# Tuning an antibody against a Streptomyces helix-turn-helix protein

The target is a helix-turn-helix domain-containing protein from Streptomyces.

Target sequence: MMSTEETLRLTVAALMQLTRERQPDVAAAIGLTQPQLSRRQSGKSAWTLTDCDRLAAHWGMPTLDLLAGPTHAAGCLPAARRPTTGTQTAMPLAPPAPAPPAPPTAPPAPAE

Starting antibody Fv, numbered sequentially along each chain: VH: EVKLLESGGGLVQPGGSQKLSCAASGFTISDYLMSWVRQAPGKGLEWIGEITSTDGSTNYTPSLKDKFIISRDNAKNTLYLQMSKVRSEDTALYYCARVAGNAMQYWGQGTTLTVSS VL: DIVMTQAAFSNPVTLGTSASISCRSSKSLTLSNGGAFLYWYLQKPGQSPQLLIYQGSYRFSGVPDRFSSSGSGTDFTLRISRVEAEDVGVYYCAQGYNIRRTFGGGTKLEIK

Backbone model:
């Protein structure tokens, strides 16, 4: 049986993988430095309730859904944020002139 | 249906205080991160700050942090913006918004604060 | 604070043609997944702002696919294909880096 915080660390890792975000990206989104986020994910520091609220807001779900485990939280992720290795024809492909960041497979528009 | 309705604006003397309200319906306000944004007449949007869902921590634009206090009353499902020492520069339309993805996704209609000289 | 810069006006456009609105940030907003800490809002005459695009390129729920955003680093463009009368208003770009939000000054789109 895993603690709530151990479960949250798995959830954060799962959502980062689904959205193709890395630790510096998530840290910036929630007002942490990358080392602060790394220490939370390694267990050297605790995730705070403020952190949970900001993580949940970042991924577009209520905090209780974020805390309910990786499978549940992944199901709450807006469809636009999920991997789109299939067909997301609604996402524009307007290439910038030169040298943009590598284009991701963009998620589809959010479902009901 | 998600709705946000601001109120409490009106005419205020310079140096005075005012408290704005944002009544939420269609959702529980303490489940979501909430924000205040203002728009001076003929000007653009200015983010004031936000309050987190679970522990109610606040964060503000640094130049505004000593002027504004964001709070909420969960029993009334209402967000507040308390202002002190208002100046003519604080004349604006004040919006509340529900936040996700670091974006203001649902906005109220706004309430106008006018600071007379 | 991160400064967001927009021109105050776009050239008036003919209905059914394309429009482009530029935004520049004082700091790189790029995410590792090819997105950005960049957001677009529309404020129609007499209305509250509404979200169009979040995290650089994702359309918010209900936003037509004729709206798209591109760019990287510090230079971003909102493109509106086949402009309609309802697209009239002021377009704001915004950044969401480290919780802080700052908005561009807004660009007014007019139909000729």
């Amino acid at each position: 049986m895993m603690s709530t915080e151990e479960t949250l660390r798995l959830t954060v890792a799962a959502l980062m993988q689904l959205t193709r975000e890395r630790q510096p990206d998530v840290a910036a989104a929630i007002g942490l430095t990358q080392p602060q986020l790394s220490r939370r994910q390694s267990g050297k520091s605790a995730w705070t309730l403020t952190d949970c609220d900001r993580l949940a807001a970042h991924w577009g779900m209520p905090t209780l859904d974020l805390l309910a485990g990786p499978t549940h939280a992944a199901g709450c992720l807006p469809a636009a944020r999920r991997p789109t290795t299939g067909t997301q024809t609604a996402m524009p492909l307007a290439p910038p002139a030169p040298a943009p960041p590598a284009p991701p497979t963009a998620p589809p528009a959010p479902a009901e | 249906e998600v709705k946000l309705l601001e109120s409490g604006g009106g005419l205020v003397q310079p140096g005075g205080s005012q408290k704005l309200s944002c009544a939420a319906s269609g959702f529980t306000i303490s489940d979501y991160l909430m924000s205040w944004v203002r728009q001076a007449p003929g000007k653009g949007l200015e983010w004031i700050g936000e309050i987190t869902s679970t522990d109610g921590s606040t964060n503000y634009t640094p130049s505004l942090k000593d002027k504004f206090i964001i709070s909420r009353d969960n029993a009334k499902n209402t967000l507040y913006l308390q202002m002190s020492k208002v100046r003519s520069e604080d004349t604006a339309l004040y919006y509340c918004a529900r936040v996700a993805g670091n974006a203001m996704q649902y906005w109220g209609q706004g309430t106008t604060l006018t600071v007379s000289s | 604070d991160i400064v967001m810069t927009q021109a105050a006006f776009s050239n008036p456009v003919t209905l059914g043609t394309s429009a482009s609105i530029s935004c520049r940030s004082s700091k790189s907003l790029t995410l590792s997944n090819g997105g950005a800490f960049l957001y677009w809002y529309l404020q129609k005459p007499g209305q509250s702002p509404q979200l169009l695009i979040y995290q650089g390129s994702y359309r918010f729920s209900g936003v037509p696919d004729r709206f798209s955003s591109s760019g990287s680093g510090t230079d971003f463009t909102l493109r509106i294909s086949r402009v309609e009368a309802e697209d009239v208003g002021v377009y704001y770009c915004a950044q969401g880096y480290n919780i802080r939000r700052t908005f561009g000054g807004g660009t007014k789109l007019e139909i000729k």

All structures here are modeled, so every effect on binding is a prediction rather than a measurement.

## Heavy E50→L

What happens when a glutamate in CDR-H2 becomes leucine?

Result: The substitution is predicted to be severely damaging compared with the baseline, the best design so far, which here is the starting antibody. Heavy E50 forms a salt bridge with target R54, and leucine has no charge to offer the arginine. The mutant cannot be placed reliably on the target, which suggests that the charge pair helps position the antibody.

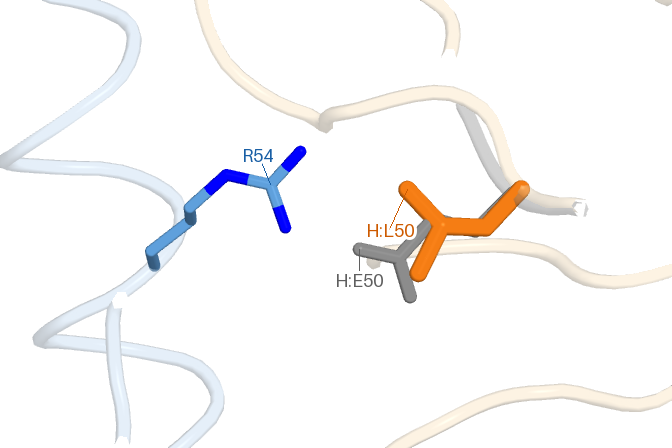
Heavy E50→L is overlaid on the baseline complex near target R54, with the old side chain gray, the new one orange and target residues blue. These views use one predicted model apiece and draw its polar contacts as dashes; the discussion ignores those that don't recur across predictions.

## Light N98→G

How does CDR-L3 respond to losing an asparagine side chain?

Result: Predicted affinity rises, and this mutant becomes the baseline. Light N98 hydrogen-bonds to target A28 backbone to backbone, a bond that glycine keeps. The antibody settles differently, and light I99 loses contact with target I30. No new contact explains the gain, though glycine's flexibility may let the loop hold its bond with less strain.

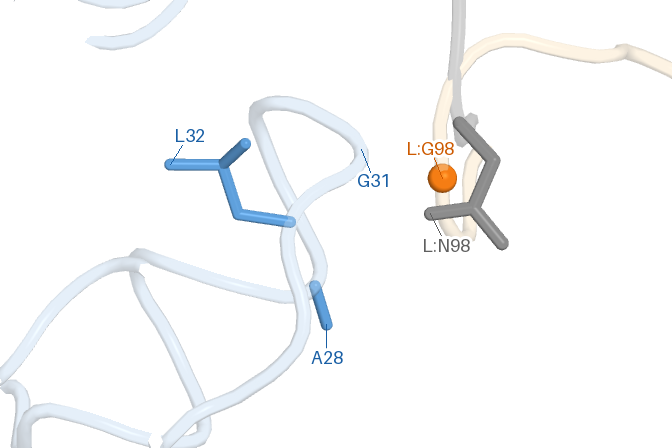
Light N98→G is shown with target A28, G31 and L32.

## Heavy E50→L with light G98 present

Does leucine at heavy 50 behave differently in this background?

Result: Again predicted affinity falls sharply. The baseline's salt bridge to target R54 is removed, and the model finds no dependable binding arrangement. The glycine in the light chain does not compensate, so heavy E50 stays.

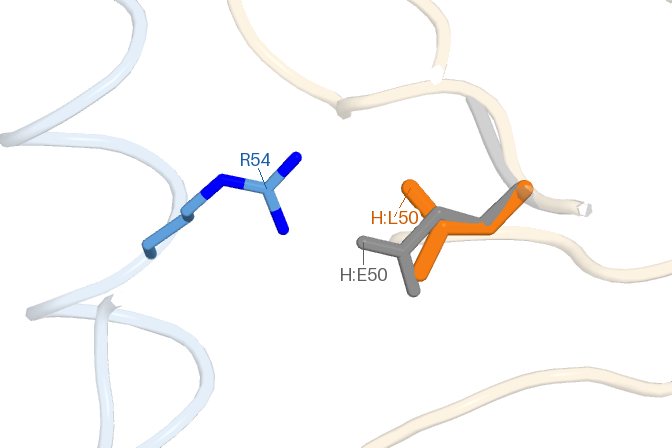
Heavy E50→L is overlaid on the baseline complex beside target R54.

## Light L31→F

What does an aromatic ring do in place of this CDR-L1 leucine?

Result: The substitution is predicted to be tolerated, with no real gain. Both side chains rest against target D25, although the antibody adjusts its position. The larger ring finds no additional partner, and the baseline keeps leucine.

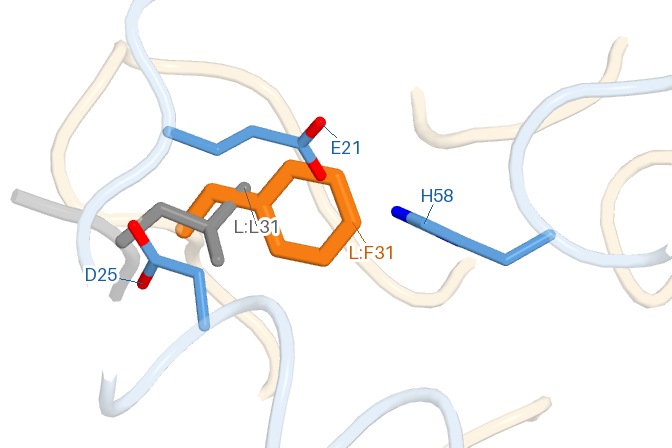
Light L31→F is shown with target E21, D25 and H58.

## Heavy G101→L

What follows when a CDR-H3 glycine acquires a hydrophobic side chain?

Result: This substitution is predicted to be advantageous and is carried forward. Heavy G101 offers only a backbone hydrogen bond to the backbone of target A57. Leucine preserves it and, in a readjusted complex, also lies against target W59, G60 and P78. Covering this largely nonpolar patch probably accounts for the gain.

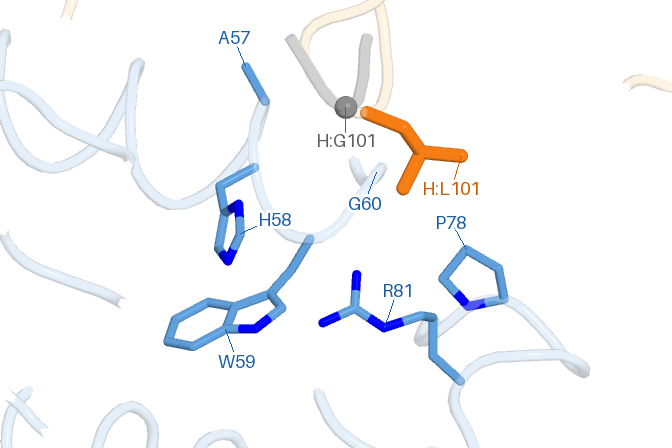
Heavy G101→L is shown with target A57, W59, G60 and P78, with the earlier antibody overlaid on the new complex.

## Heavy S57→T

Does an extra methyl group matter at this CDR-H2 serine?

Result: Predicted affinity holds steady, so serine stays. Heavy S57 hydrogen-bonds to target T50. Threonine retains the hydroxyl and the bond while fitting more closely against T50, but the added contact appears to be worth little.

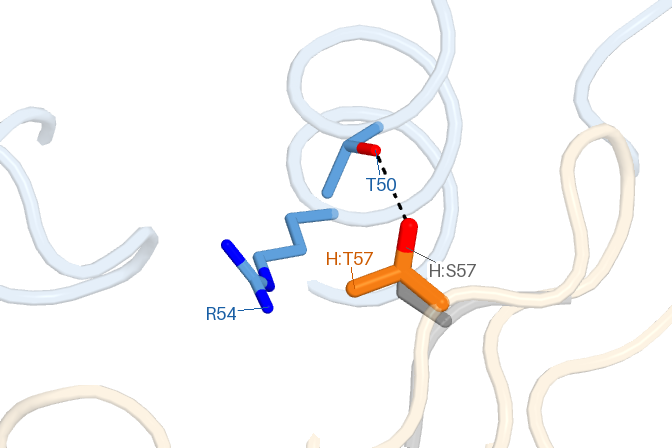
Heavy S57→T is shown with target T50 and R54.

## Heavy S53→A

What is the effect of removing a hydroxyl from CDR-H2?

Result: The loss is predicted to be tolerated, and the baseline stands. Heavy S53 hydrogen-bonds to target D53 and T63 through its side chain, and to D53 through its backbone. Alanine keeps the backbone bond and nestles against D53. The hydroxyl seems dispensable, perhaps because neighboring heavy T52 and T54 also supply hydrogen bonds to the aspartate.

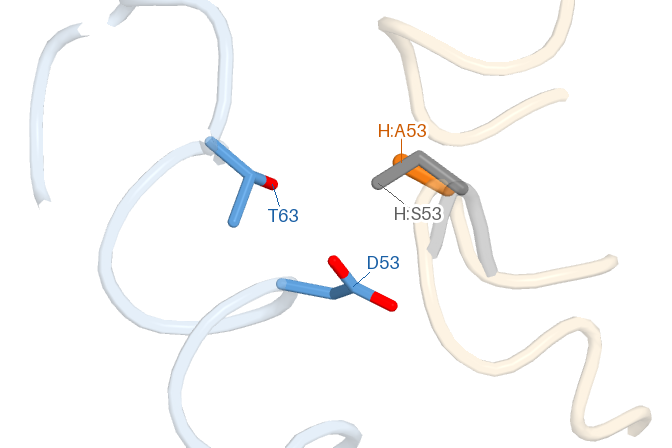
Heavy S53→A is shown with target D53 and T63.

## Heavy N59→D

How does an added negative charge in CDR-H2 fare?

Result: Predicted affinity is essentially unchanged, and the substitution is set aside. Heavy N59 only grazes target R54, whereas aspartate forms a salt bridge with it. As the complex rearranges, heavy D55 gains a hydrogen bond to the backbone of target T50 but also sits close to the like-charged target D53. That repulsion may offset the new attractions.

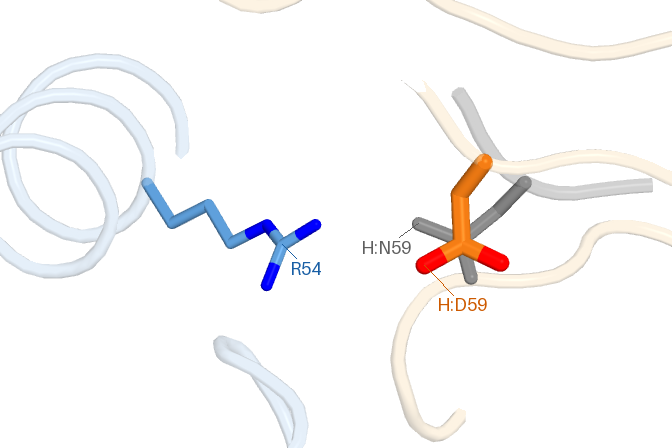
Heavy N59→D is shown with target R54.

## Light N33→L

What if a CDR-L1 asparagine gives way to a nonpolar residue of similar size?

Result: Predicted affinity falls steeply, and asparagine is retained. Light N33 hydrogen-bonds to the backbone of target T19 and leans on R20. Leucine touches R20 and R22, and light F37 gains contact with target D25, but the hydrogen bond is gone. Extra surface contact apparently cannot replace that polar anchor.

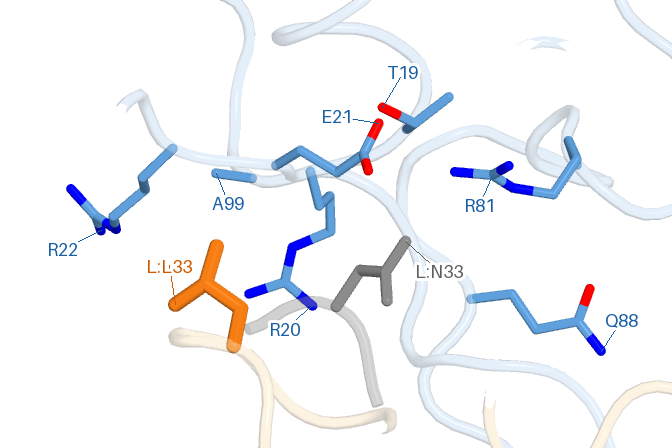
Light N33→L is shown with target T19, R20, E21 and R22.

## Light I99→W

How does tryptophan compare with isoleucine in CDR-L3?

Result: It is predicted to be damaging, so isoleucine stays. Either residue lies against target R54, and the bulkier ring gains no new partner. The contacts do not explain the decline, although the antibody does move, possibly to accommodate the ring.

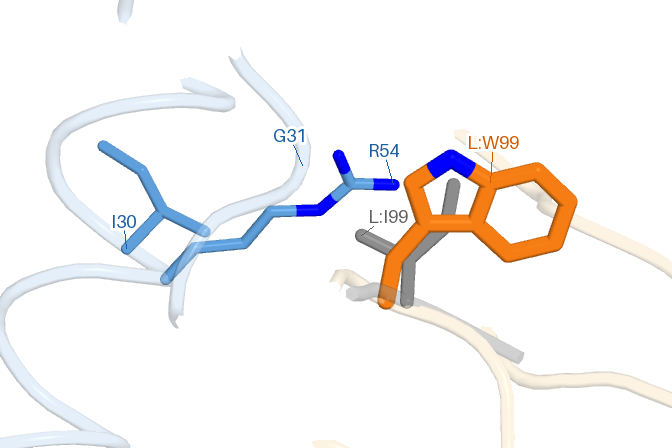
Light I99→W is shown with target I30, G31 and R54.

## Light S32→T

What does exchanging serine for threonine do in CDR-L1?

Result: The exchange is predicted to be highly damaging and is dropped. Light S32 touches target R22 and hydrogen-bonds to D25 through both backbone and side chain. Threonine keeps the bonds to D25 but loses R22. Light N33 also loses its hold on target T19 and R20, and heavy L101 leaves target P78. The branched side chain probably displaces the loop, so the same substitution that is neutral at heavy 57 disturbs its neighbors here.

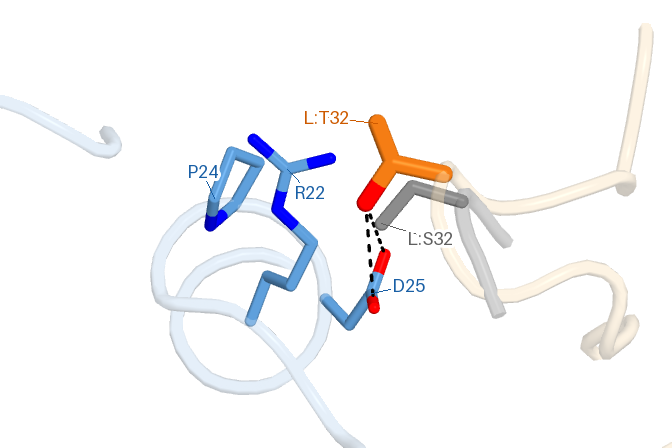
Light S32→T is shown with target R22, P24 and D25, with the earlier antibody overlaid on the new complex.

## Heavy L101→F

What happens if the CDR-H3 leucine grows into phenylalanine?

Result: Predicted affinity stays about level, and leucine remains. Phenylalanine keeps the backbone bond to target A57 and covers the same W59, G60 and P78, while heavy T54 picks up contact with target T63. The patch seems to welcome a hydrophobic side chain without preferring a ring.

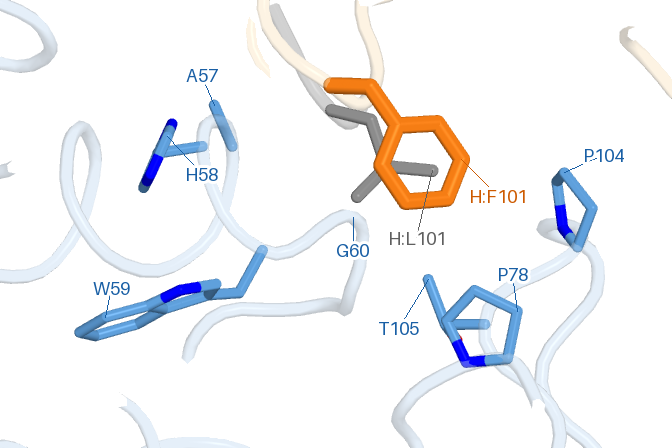
Heavy L101→F is shown with target A57, W59, G60 and P78, with the earlier antibody overlaid on the new complex.

## Heavy D55→S

How does a neutral serine compare with this CDR-H2 aspartate?

Result: Predicted affinity rises, giving a new baseline. Heavy D55 rests on target L49 and T50, hydrogen-bonds to T50, and binds D53 through its backbone. Serine keeps all of this and adds a side-chain hydrogen bond to D53. Replacing a negative charge near an aspartate with a hydrogen-bond donor is the likely benefit.

The complex also readjusts. Light L31 reaches target E21, and heavy S57 trades its hydrogen bond to target T50 for simple contact. Heavy L101 leaves target W59, and heavy N102 loses its bond to the backbone of target A29.

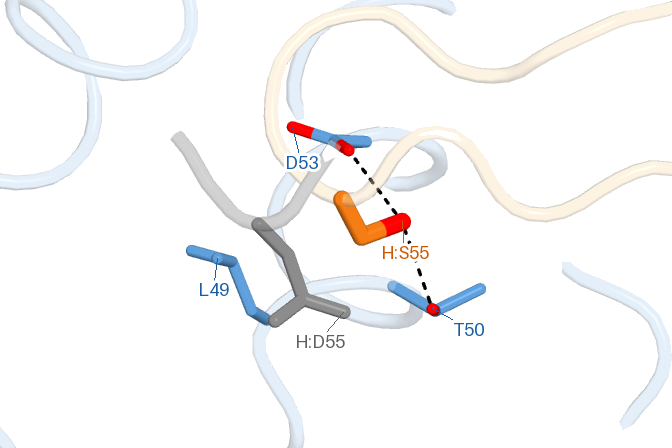
Heavy D55→S is shown with target L49, T50 and D53.

## Heavy S57→T with heavy S55 present

Does threonine at heavy 57 act differently now that a nearby residue has changed?

Result: Once more it is predicted to be tolerated, and it is not adopted. Serine now merely touches target T50, while threonine both touches it and restores the hydrogen bond. Light Q55 also moves against target R81. Regaining a bond evidently need not improve the complex as a whole.

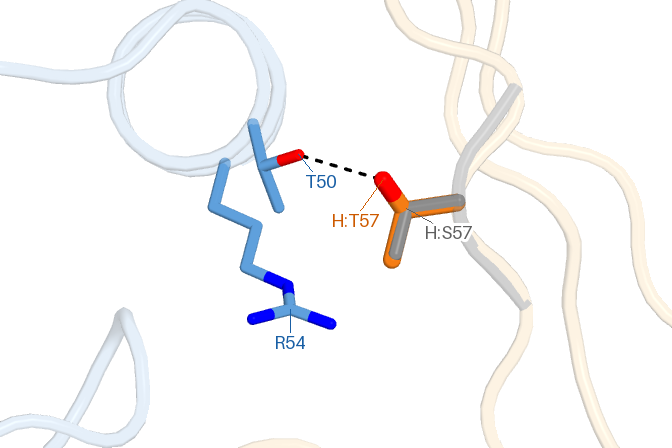
Heavy S57→T is shown with target T50 and R54.

## Light T30→S

What comes of trimming a methyl group from this CDR-L1 threonine?

Result: Predicted affinity hardly moves, leaving the baseline in place. Neither residue makes lasting contact with the target, which fits a neutral outcome. Elsewhere, heavy L101 regains target W59 and light L31 loses target E21.

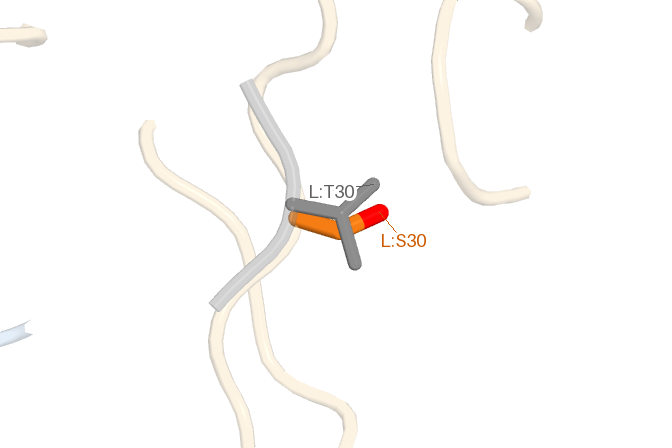
Light T30→S is shown with no target residue near enough to be drawn.

## Light Y54→M

How does a flexible methionine compare with a framework tyrosine?

Result: The substitution is predicted to be tolerated without benefit, so tyrosine stays. Both residues only brush target A80. Heavy L101 gains contact with target W59 and R81, and light Q55 with R81. Meanwhile, heavy N102 and light Q55 lose hydrogen bonds to the backbones of target A57 and H58, respectively, and light Y58 leaves R81. These changes appear to cancel.

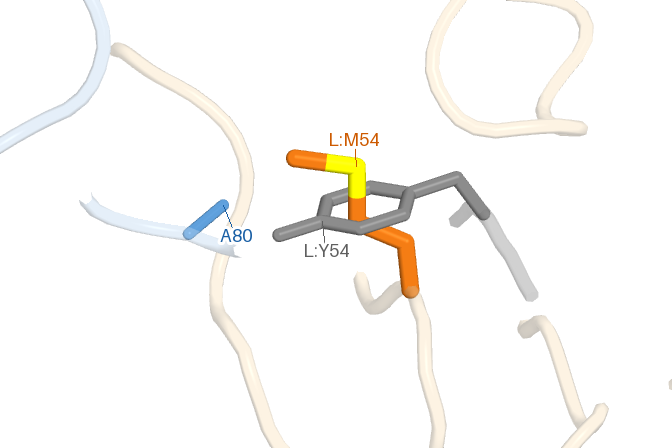
Light Y54→M is shown with target A80.

## The final design and what the target wants

The best design carries light N98→G + heavy G101→L + heavy D55→S. Its predicted affinity is far above that of the starting antibody, and its interface is modeled with confidence.

Final sequence: VH: EVKLLESGGGLVQPGGSQKLSCAASGFTISDYLMSWVRQAPGKGLEWIGEITSTSGSTNYTPSLKDKFIISRDNAKNTLYLQMSKVRSEDTALYYCARVALNAMQYWGQGTTLTVSS VL: DIVMTQAAFSNPVTLGTSASISCRSSKSLTLSNGGAFLYWYLQKPGQSPQLLIYQGSYRFSGVPDRFSSSGSGTDFTLRISRVEAEDVGVYYCAQGYGIRRTFGGGTKLEIK

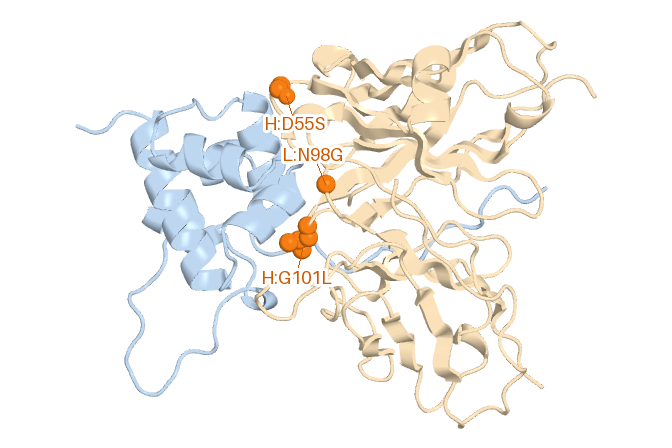
The whole final complex is shown with the target pale blue, the antibody pale orange and the side chains that differ from the start as orange spheres.

Around target T50 and D53, the predictions favor small, neutral hydrogen-bonding residues. Heavy T52, S53, T54 and S55 surround the aspartate, with serine preferred to an acid at heavy 55. Heavy 53 also accepts alanine, and heavy 57 accepts threonine. Heavy E50 is worth keeping, since leucine there is predicted to be severely damaging, although its salt bridge to target R54 is not evident in the final model. An additional acid at heavy 59 brings no gain.

Near target A57, G60 and P78, the models favor a hydrophobic side chain at heavy 101, with leucine and phenylalanine about equal. In CDR-L3 they prefer glycine at light 98, whose backbone binds target A28, and isoleucine over tryptophan at light 99.

Along target T19 to D25, they favor a small serine at light 32 and a hydrogen-bonding asparagine at light 33. Threonine at the former and leucine at the latter are the substitutions to avoid. Light 30, 31 and 54 are more forgiving of the changes tried. The final model also places the target's proline-rich tail against residues including heavy Y106 and light F60, but no mutant tests those contacts.